Designing a minibinder against Salinicoccus shikimate kinase

Target sequence: MILVGFMGSGKSTVAKALGERLGLDVMELDAEIYALSGKTIPEIFAEEGEEGFRNYEYRVLSSACENDGIISTGGGIITHDDSYEMIRKTDRKVIFLNATFDSLYERISDDNSRPLASQPREHVKALYDSRIERYRNAADHEVDTACGLEDTVEAILNLTR

Starting binder: SGGFTKEYREAVIDLVEMMKIFGIDSERFRRAYKEILEKAKSPEEFMEELEKAFDEMYEEAQQ

Backbone model:
Amino acid sequence: MILVGFMGSGKSTVAKALGERLGLDVMELDAEIYALSGKTIPEIFAEEGEEGFRNYEYRVLSSACENDGIISTGGGIITHDDSYEMIRKTDRKVIFLNATFDSLYERISDDNSRPLASQPREHVKALYDSRIERYRNAADHEVDTACGLEDTVEAILNLTR
Amino acid sequence: SGGFTKEYREAVIDLVEMMKIFGIDSERFRRAYKEILEKAKSPEEFMEELEKAFDEMYEEAQQ
């Protein structure tokens, strides 16, 4: 199972809850990048740029798809063409965790401790608009997260039965 | 993870993508990024300074 979605959609929280319910390991891809490279994401960008980061992300995605488990992806994974095509073509269930942009932006902007909380709505909207078509094209199922964590998890579990 | 929370790691990547969307010079941003990373004493300070640099470069790109 692969979880995709924009910032504020709850990918890591949902992945953790699913892993507990299903008895499956959770693979946080950005943590796997550290294990593979020996570098933090900021260090990779500083040394190898965005393309270097996307290549690491593709490599850990490929390795993660070889194992049973729940894969929690970064929000931008679908922007890299090779990672996008791998997600589109996989036999694994791909779940798009969706909410309206207004709902996602309210979650981001109302949390002053969250990074990017001070970014203008227009900046966040531009990022969302650049990604939304690819989330939908990659996903086998789209799940509305407005109902909250427990209902979201139950909806996904019903898809696996 | 190197001391960064998942939210901070995702925010870094999202800011880099916003830079591309808005046509900010990647080499200039990457140089600023490196300097901030070397000087910052915490993930919070890193993100605060990085957003500040992004905002400055965004306004220049609008010119």
């Amino acid at each position: 199972m692969i979880l995709v979605g924009f910032m504020g959609s709850g990918k890591s929280t949902v992945a953790k809850a699913l892993g507990e319910r299903l008895g499956l390991d959770v693979m946080e891809l950005d943590a796997e990048i550290y294990a593979l490279s020996g570098k933090t994401i900021p260090e990779i960008f500083a040394e190898e740029g965005e393309e270097g980061f996307r290549n690491y992300e593709y490599r850990v995605l490929s390795s993660a798809c070889e194992n049973d488990g729940i894969i929690s992806t970064g929000g931008g994974i679908i922007t890299h063409d090779d990672s996008y095509e791998m997600i589109r073509k996989t036999d694994r269930k791909v779940i798009f965790l969706n909410a309206t942009f207004d709902s996602l932006y309210e979650r981001i902007s109302d949390d002053n401790s969250r990074p990017l909380a001070s970014q203008p709505r227009e900046h966040v909207k531009a990022l969302y608009d650049s990604r939304i078509e690819r989330y939908r094209n990659a996903a086998d199922h789209e799940v509305d997260t407005a109902c909250g964590l427990e209902d979201t998890v139950e909806a996904i579990l019903n898809l696996t039965r | 993870s190197g001391g960064f929370t998942k939210e901070y790691r995702e925010a870094v990547i999202d800011l880099v993508e916003m830079m591309k969307i808005f046509g900010i010079d990647s080499e200039r941003f990457r140089r600023a990024y490196k300097e901030i990373l070397e000087k910052a004493k915490s993930p919070e300070e890193f993100m605060e300074e990085l957003e500040k640099a992004f905002d400055e470069m965004y306004e220049e790109a609008q010119q």

Nothing here comes from an experiment: the structures and binding effects are all computed predictions.

1. The first round swaps G to S at position 2 and L to V at position 37, and the variant is predicted to bind worse than its parent, the starting design. S2 settles against target T40, but V37 loses the packing that leucine had with target P42 and E43. Valine may be too short to reach from helix 2, though neither swap is tested alone. Both are dropped.

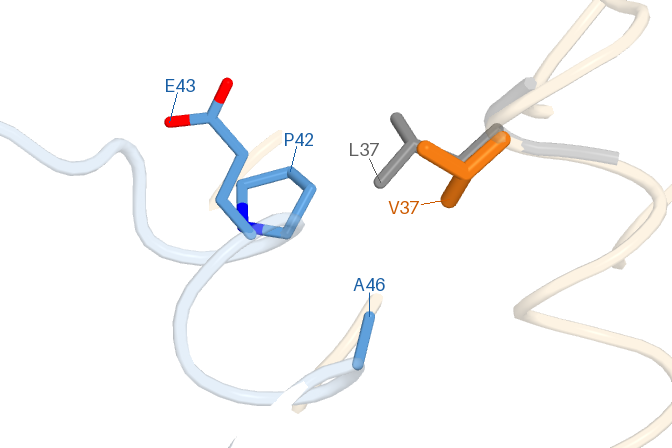
L to V at position 37 near target P42, E43 and A46, with the old side chain gray, the new one orange and target residues blue. These views use one predicted model apiece and draw its polar contacts as dashes; the text counts only contacts that most of the models share.

2. With E to D at position 17 and M to R at position 19, both in helix 1, the complex is expected to be more stable. D17 keeps the salt bridges to target R54 and R131 and no longer crowds the like charge of target E50, though it gives up packing on target T79 and L127. R19 forms a salt bridge with that same E50, where methionine had no steady contact. A better charge match could explain the gain, and this pair makes the new parent.

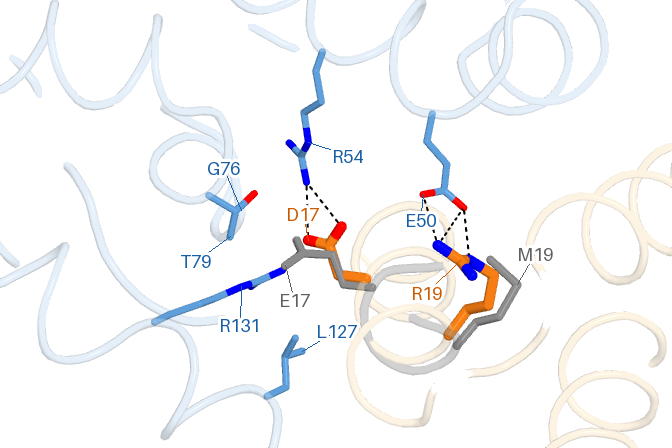
E to D at position 17 and M to R at position 19, with target E50, R54 and R131.

3. Given F to Y at position 4 and R to V at position 19, the binder appears to match the parent in the model. Y4, in the N-terminal loop, adds target T40 to its packing on P42, while V19 forfeits the salt bridge to target E50. A gain and a loss may cancel, or both may be minor. The parent stays.

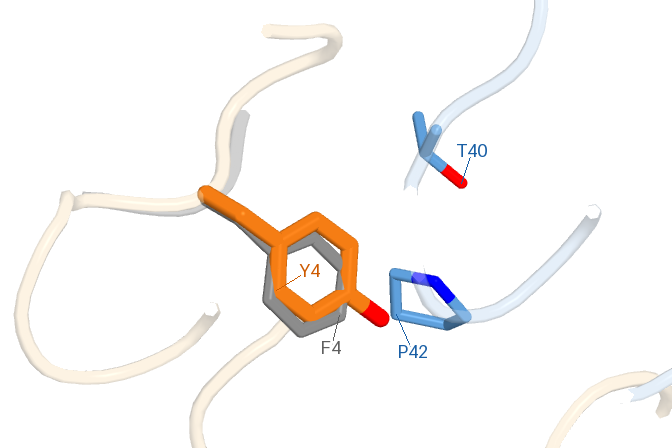
F to Y at position 4, with target T40 and P42.

4. Swapping R to M at position 9 leaves predicted affinity about even. Methionine still packs on target I41 but cannot form the salt bridge to target D30, and binder E10 now sits near that like charge. The bridge therefore looks dispensable, at least while the packing remains. The swap is not kept.

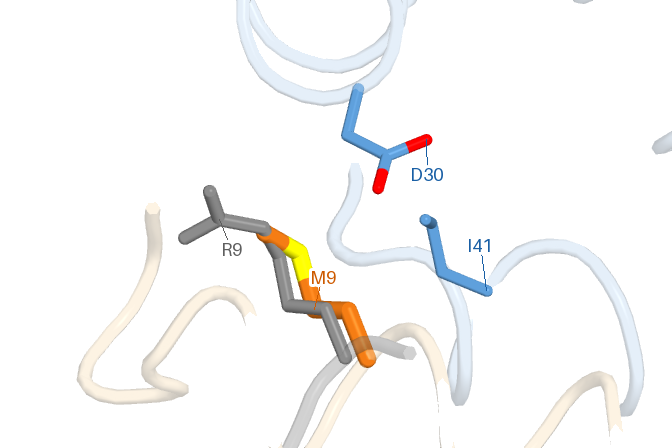
R to M at position 9, with target D30 and I41.

5. F to Y at position 4, this time with Y to E at position 8, is predicted to enhance affinity. Y4 again covers target T40 and P42, E8 touches target P115 as the tyrosine did, and neighboring binder E7 picks up target R114. The broader contact at position 4 may help, but it brought no net gain in round 3, so the credit stays with the pair. Both carry forward.

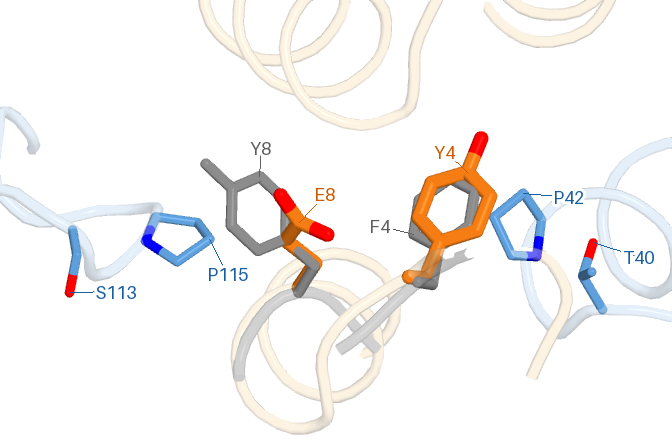
F to Y at position 4 and Y to E at position 8, with target T40, P42 and P115.

6. The variant with E to D at position 7 and I to A at position 13 is predicted to bind about as well as the parent. D7 forms a salt bridge with target R114 and packs on P115. A13 still touches target F45 and F53 but no longer reaches I41. The new charge pair might offset the thinner hydrophobic packing. Neither swap is kept.

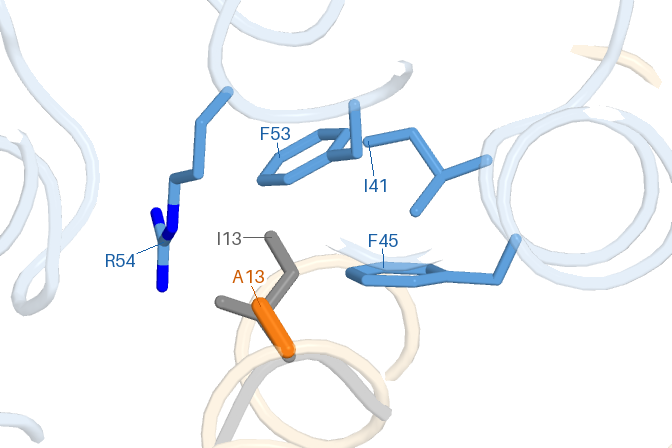
I to A at position 13, with target I41, F45 and F53.

7. If the binder takes F to L at position 22, the modelled complex is about as stable as before. Leucine holds on to target H123 and lets go of A126, which suggests that this end of helix 1 can manage without an aromatic ring. The parent keeps F22.

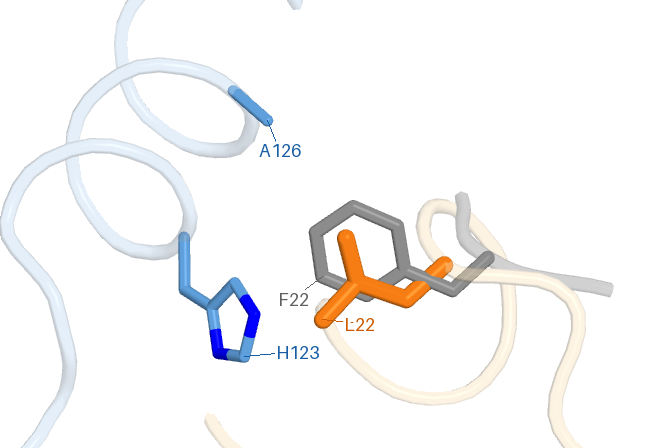
F to L at position 22, with target H123 and A126.

8. With K to R at position 6 and E to N at position 51, the binder is predicted to keep pace with the parent. R6 gains a hydrogen bond to target S12 but loses lysine's salt bridges to target E28 and D30. In helix 3, N51 trades a hydrogen bond to target S118 for bonds to Q119 and the P115 backbone. Polar contacts are reshuffled for no net benefit, and the parent stands.

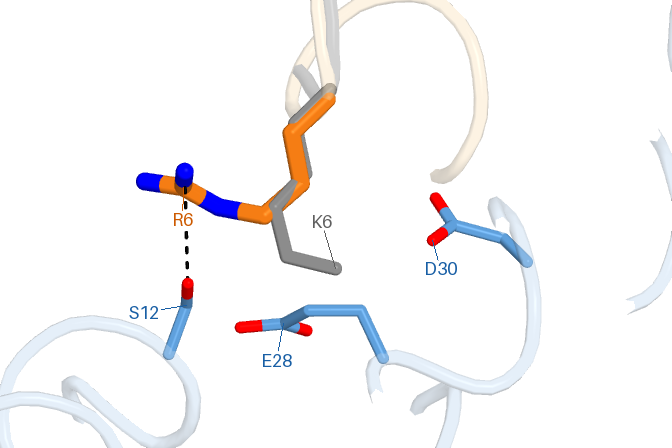
K to R at position 6, with target S12, E28 and D30.

9. For E to D at position 8, computed affinity comes out level. The shorter acid keeps the charge and only grazes target P115, so the contact glutamate makes there is probably worth little. E8 stays.

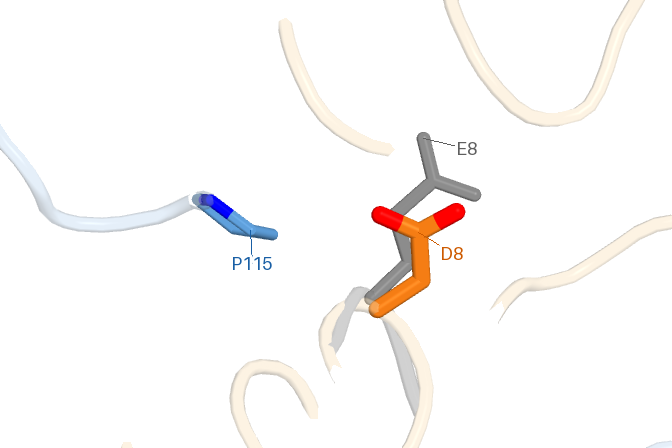
E to D at position 8, with target P115.

10. R to G at position 30 is predicted to be neutral for affinity. Arginine reaches from helix 2 to hydrogen-bond with the backbone of target A46 and E47, while glycine makes no steady contact. Binder R19 also loses its salt bridge to target E50, although binder K20 now packs there. These polar links may add little because water competes for the same groups. The swap is not adopted.

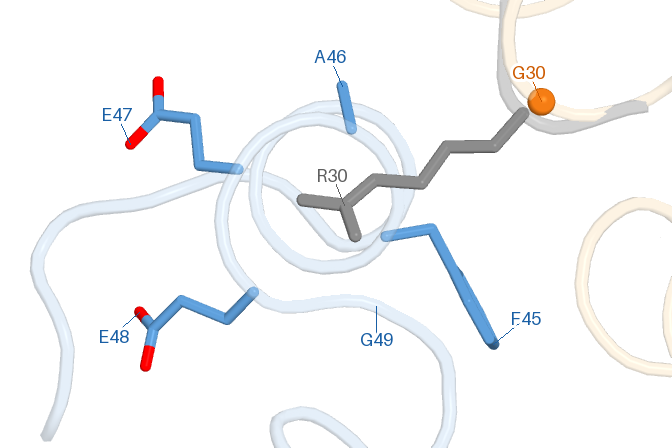
R to G at position 30, with target A46, E47 and G49.

11. The variant with E to I at position 51 is predicted to bind better. Glutamate offered a hydrogen bond to target S118, whereas isoleucine packs on target P115 and L116. Elsewhere, binder M18 gains target L116 while losing V124, and binder E10 forms a salt bridge with target R114. This stretch of target loop seems to prefer a hydrophobic partner, which also fits the lack of gain with polar N51 in round 8. This is the new parent.

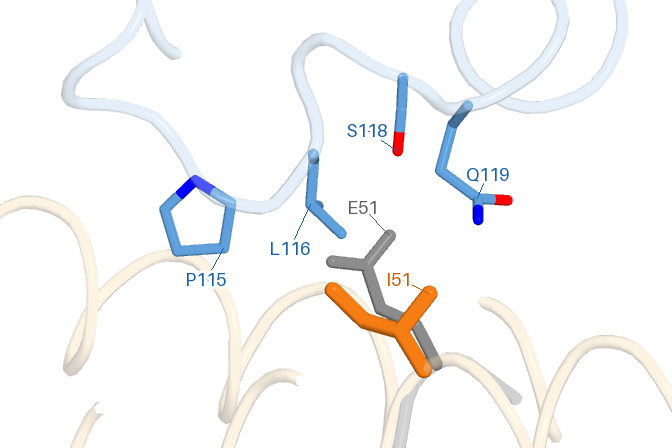
E to I at position 51, with target P115, L116, S118 and Q119.

12. With E to M at position 7 and R to K at position 30, the complex is expected to be as stable as before. The binder's methionine lies against target S113 and R114 just as glutamate did, so that packing does not seem to need an acid. K30 loses the backbone hydrogen bonds to target A46 and E47, echoing round 10. The parent is unchanged.

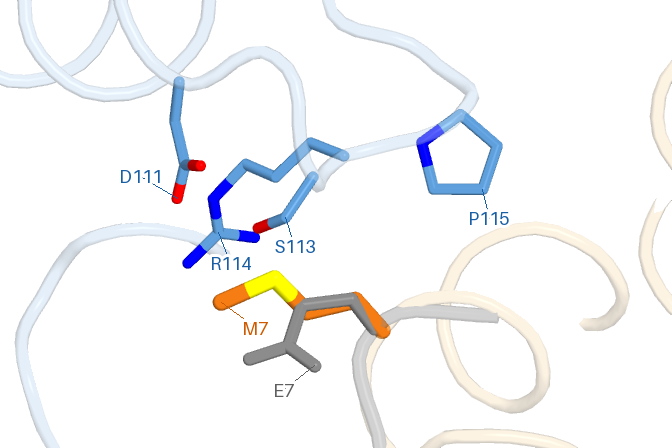
E to M at position 7, with target S113 and R114.

13. Carrying E to L at position 7 and E to R at position 8, the binder falls behind the parent in the predictions. Direct contacts hardly explain it: L7 still packs on target S113 and R114, and R8, like E8, only brushes target P115. Binder M18 loses target L116, but it did so harmlessly in round 12. Possibly removing both acids and adding a positive charge near target R114 is too much at once. Both swaps are discarded.

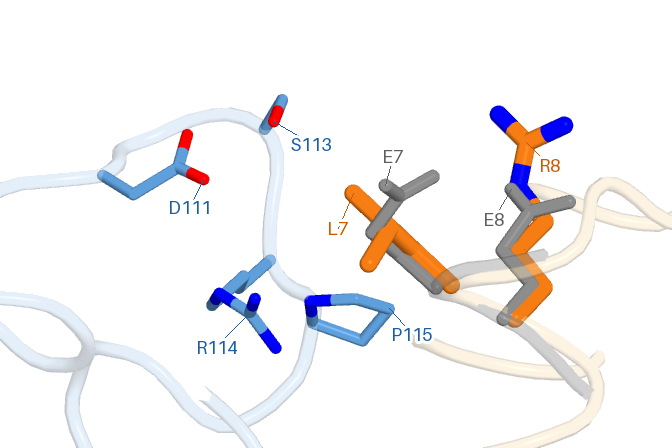
E to L at position 7 and E to R at position 8, with target S113, R114 and P115.

14. For Y to I at position 33, predicted affinity comes out ahead. Tyrosine packed on target P42, F45 and A46 and hydrogen-bonded to the P42 backbone, while isoleucine touches only A46. However, binder V12 now packs on target I41, and binder R30 on target G49. One reading is that removing the bulky ring from helix 2 lets its neighbors seat better against the target helix. I33 joins the parent.

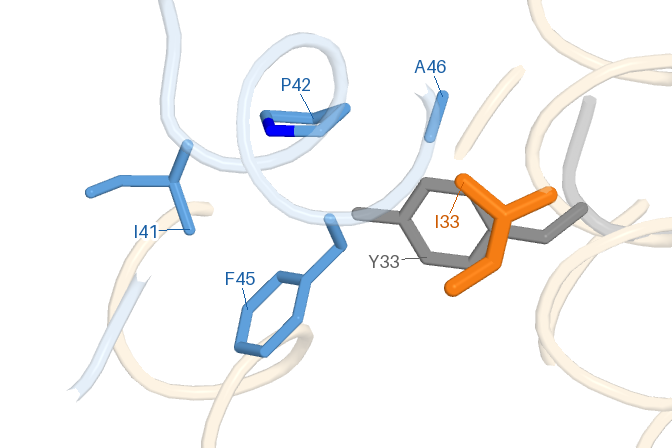
Y to I at position 33, with target I41, P42, F45 and A46.

15. D to E at position 17 with M to L at position 47 is computed to be affinity-neutral. E17 keeps the salt bridges to target R54 and R131 and regains packing on T79 and L127. L47 rests on target P115 as methionine did. Either acid seems workable at position 17, which cautions against crediting round 2 to aspartate alone. The parent stays.

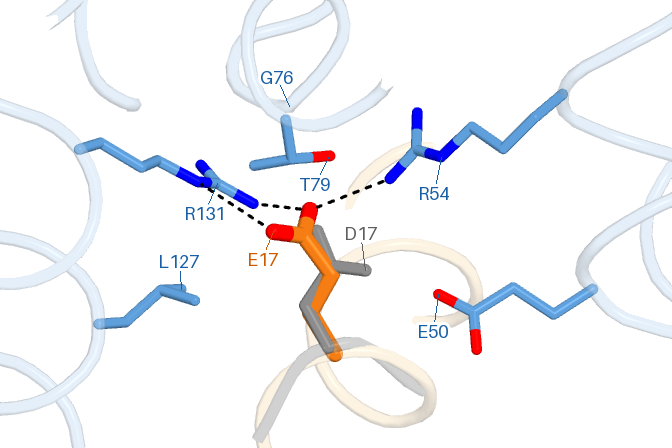
D to E at position 17, with target R54, T79, L127 and R131.

16. The variant with I to V at position 13 should bind about as well, going by the model. Valine still reaches target I41, F45 and F53, so this hydrophobic patch apparently tolerates a slightly smaller branched side chain. I13 is retained.

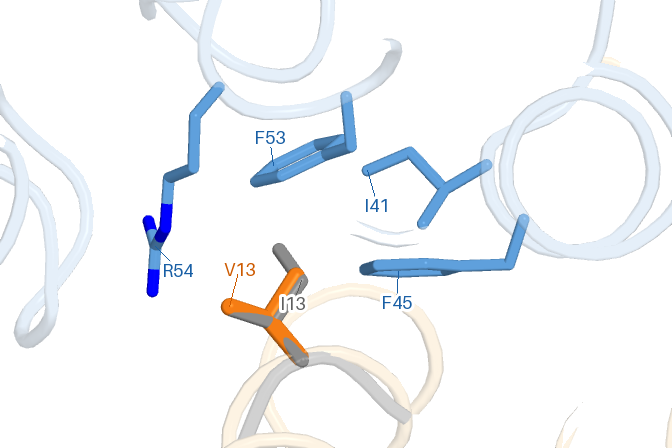
I to V at position 13, with target I41, F45 and F53.

17. If the binder takes E to K at position 8, predicted stability is essentially unchanged. Lysine, like glutamate, only skims target P115. A positive charge here is thus tolerated on its own, so the loss in round 13 may reflect L7, arginine specifically, or their combination. The parent keeps E8.

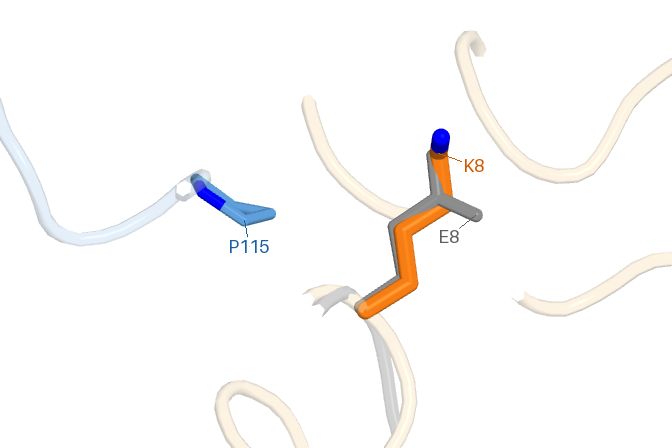
E to K at position 8, with target P115.

18. With D to T at position 55 and Y to F at position 58, both in helix 3, the modelled binder matches the parent. T55 loses the hydrogen bond to target Q119, and F58 keeps a ring against target H123. Neither that bond nor the tyrosine hydroxyl looks essential. The swaps are left out.

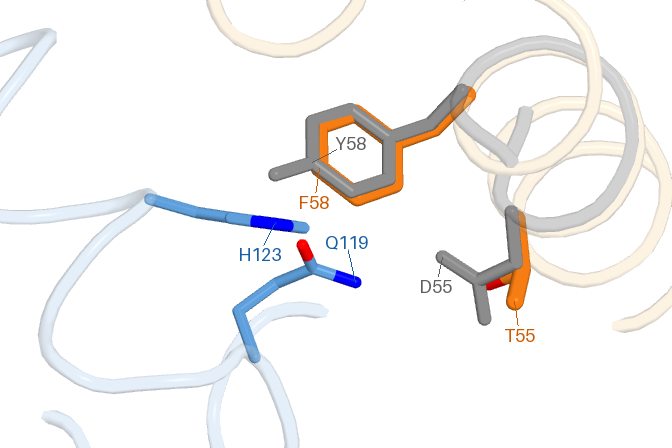
D to T at position 55 and Y to F at position 58, with target Q119 and H123.

19. For G to E at position 2 and E to A at position 7, predicted affinity comes out even. E2 packs on target Y34, which glycine hardly reached, while A7 keeps target R114 and loses S113. These look like small changes at the edge of the interface, and the parent stands.

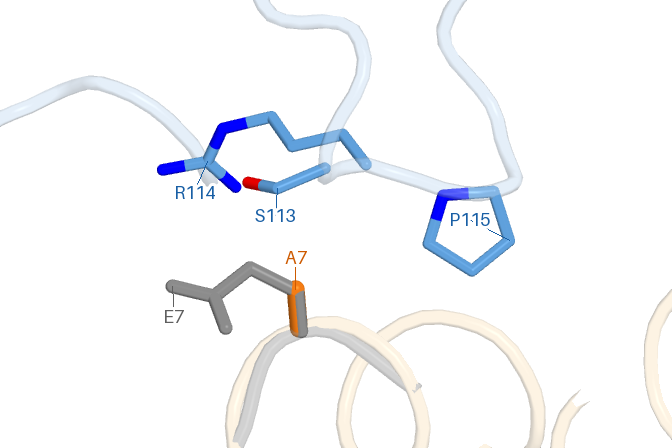
E to A at position 7, with target S113, R114 and P115.

The best design is the parent from round 14, predicted to bind far better than the start and with a confidently modelled interface. It carries Y4, E8, D17, R19, I33 and I51.

Final binder: SGGYTKEEREAVIDLVDMRKIFGIDSERFRRAIKEILEKAKSPEEFMEELIKAFDEMYEEAQQ

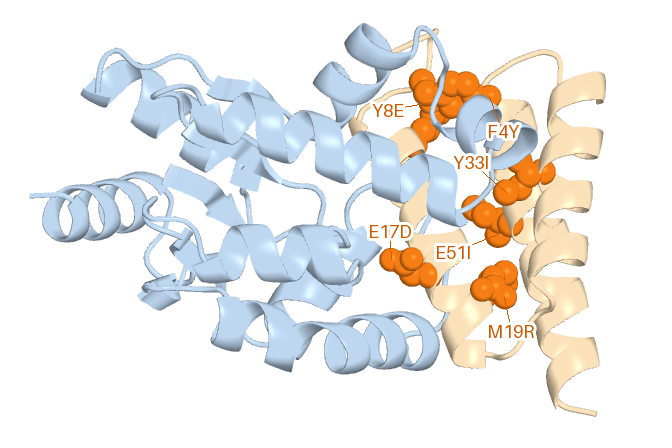
The final complex, with the target pale blue, the binder pale orange and side chains that differ from the start as orange spheres.

The predictions favor a binder whose helix 1 lays hydrophobic side chains across the target. Binder V12, I13 and V16 cover the patch around target I41, F45 and F53. Binder A11 and L15 meet the target loop at P115 and L116, and M18, I21 and F22 meet the target helix from H123 to L127. Many of these were never swapped, so their importance is inferred from contacts. Between the patches, acids at binder positions 14 and 17 pair with target R131, and position 17 also with R54. Binder R19 complements target E50, though that bridge is not indispensable.

The clearest preferences, each from a single swap, are hydrophobic isoleucine over glutamate at binder position 51, against target P115, and isoleucine over bulky tyrosine at position 33, against target A46. The models also support keeping Y4 on target T40 and P42 and L37 on target P42 and E43, although that evidence comes from paired swaps.

Avoid the combinations predicted to weaken binding: S2 with V37, and L7 with R8. Expect little from tuning polar contacts at binder positions 6, 9, 30 and 55, where losing a salt bridge or hydrogen bond left predicted affinity about the same.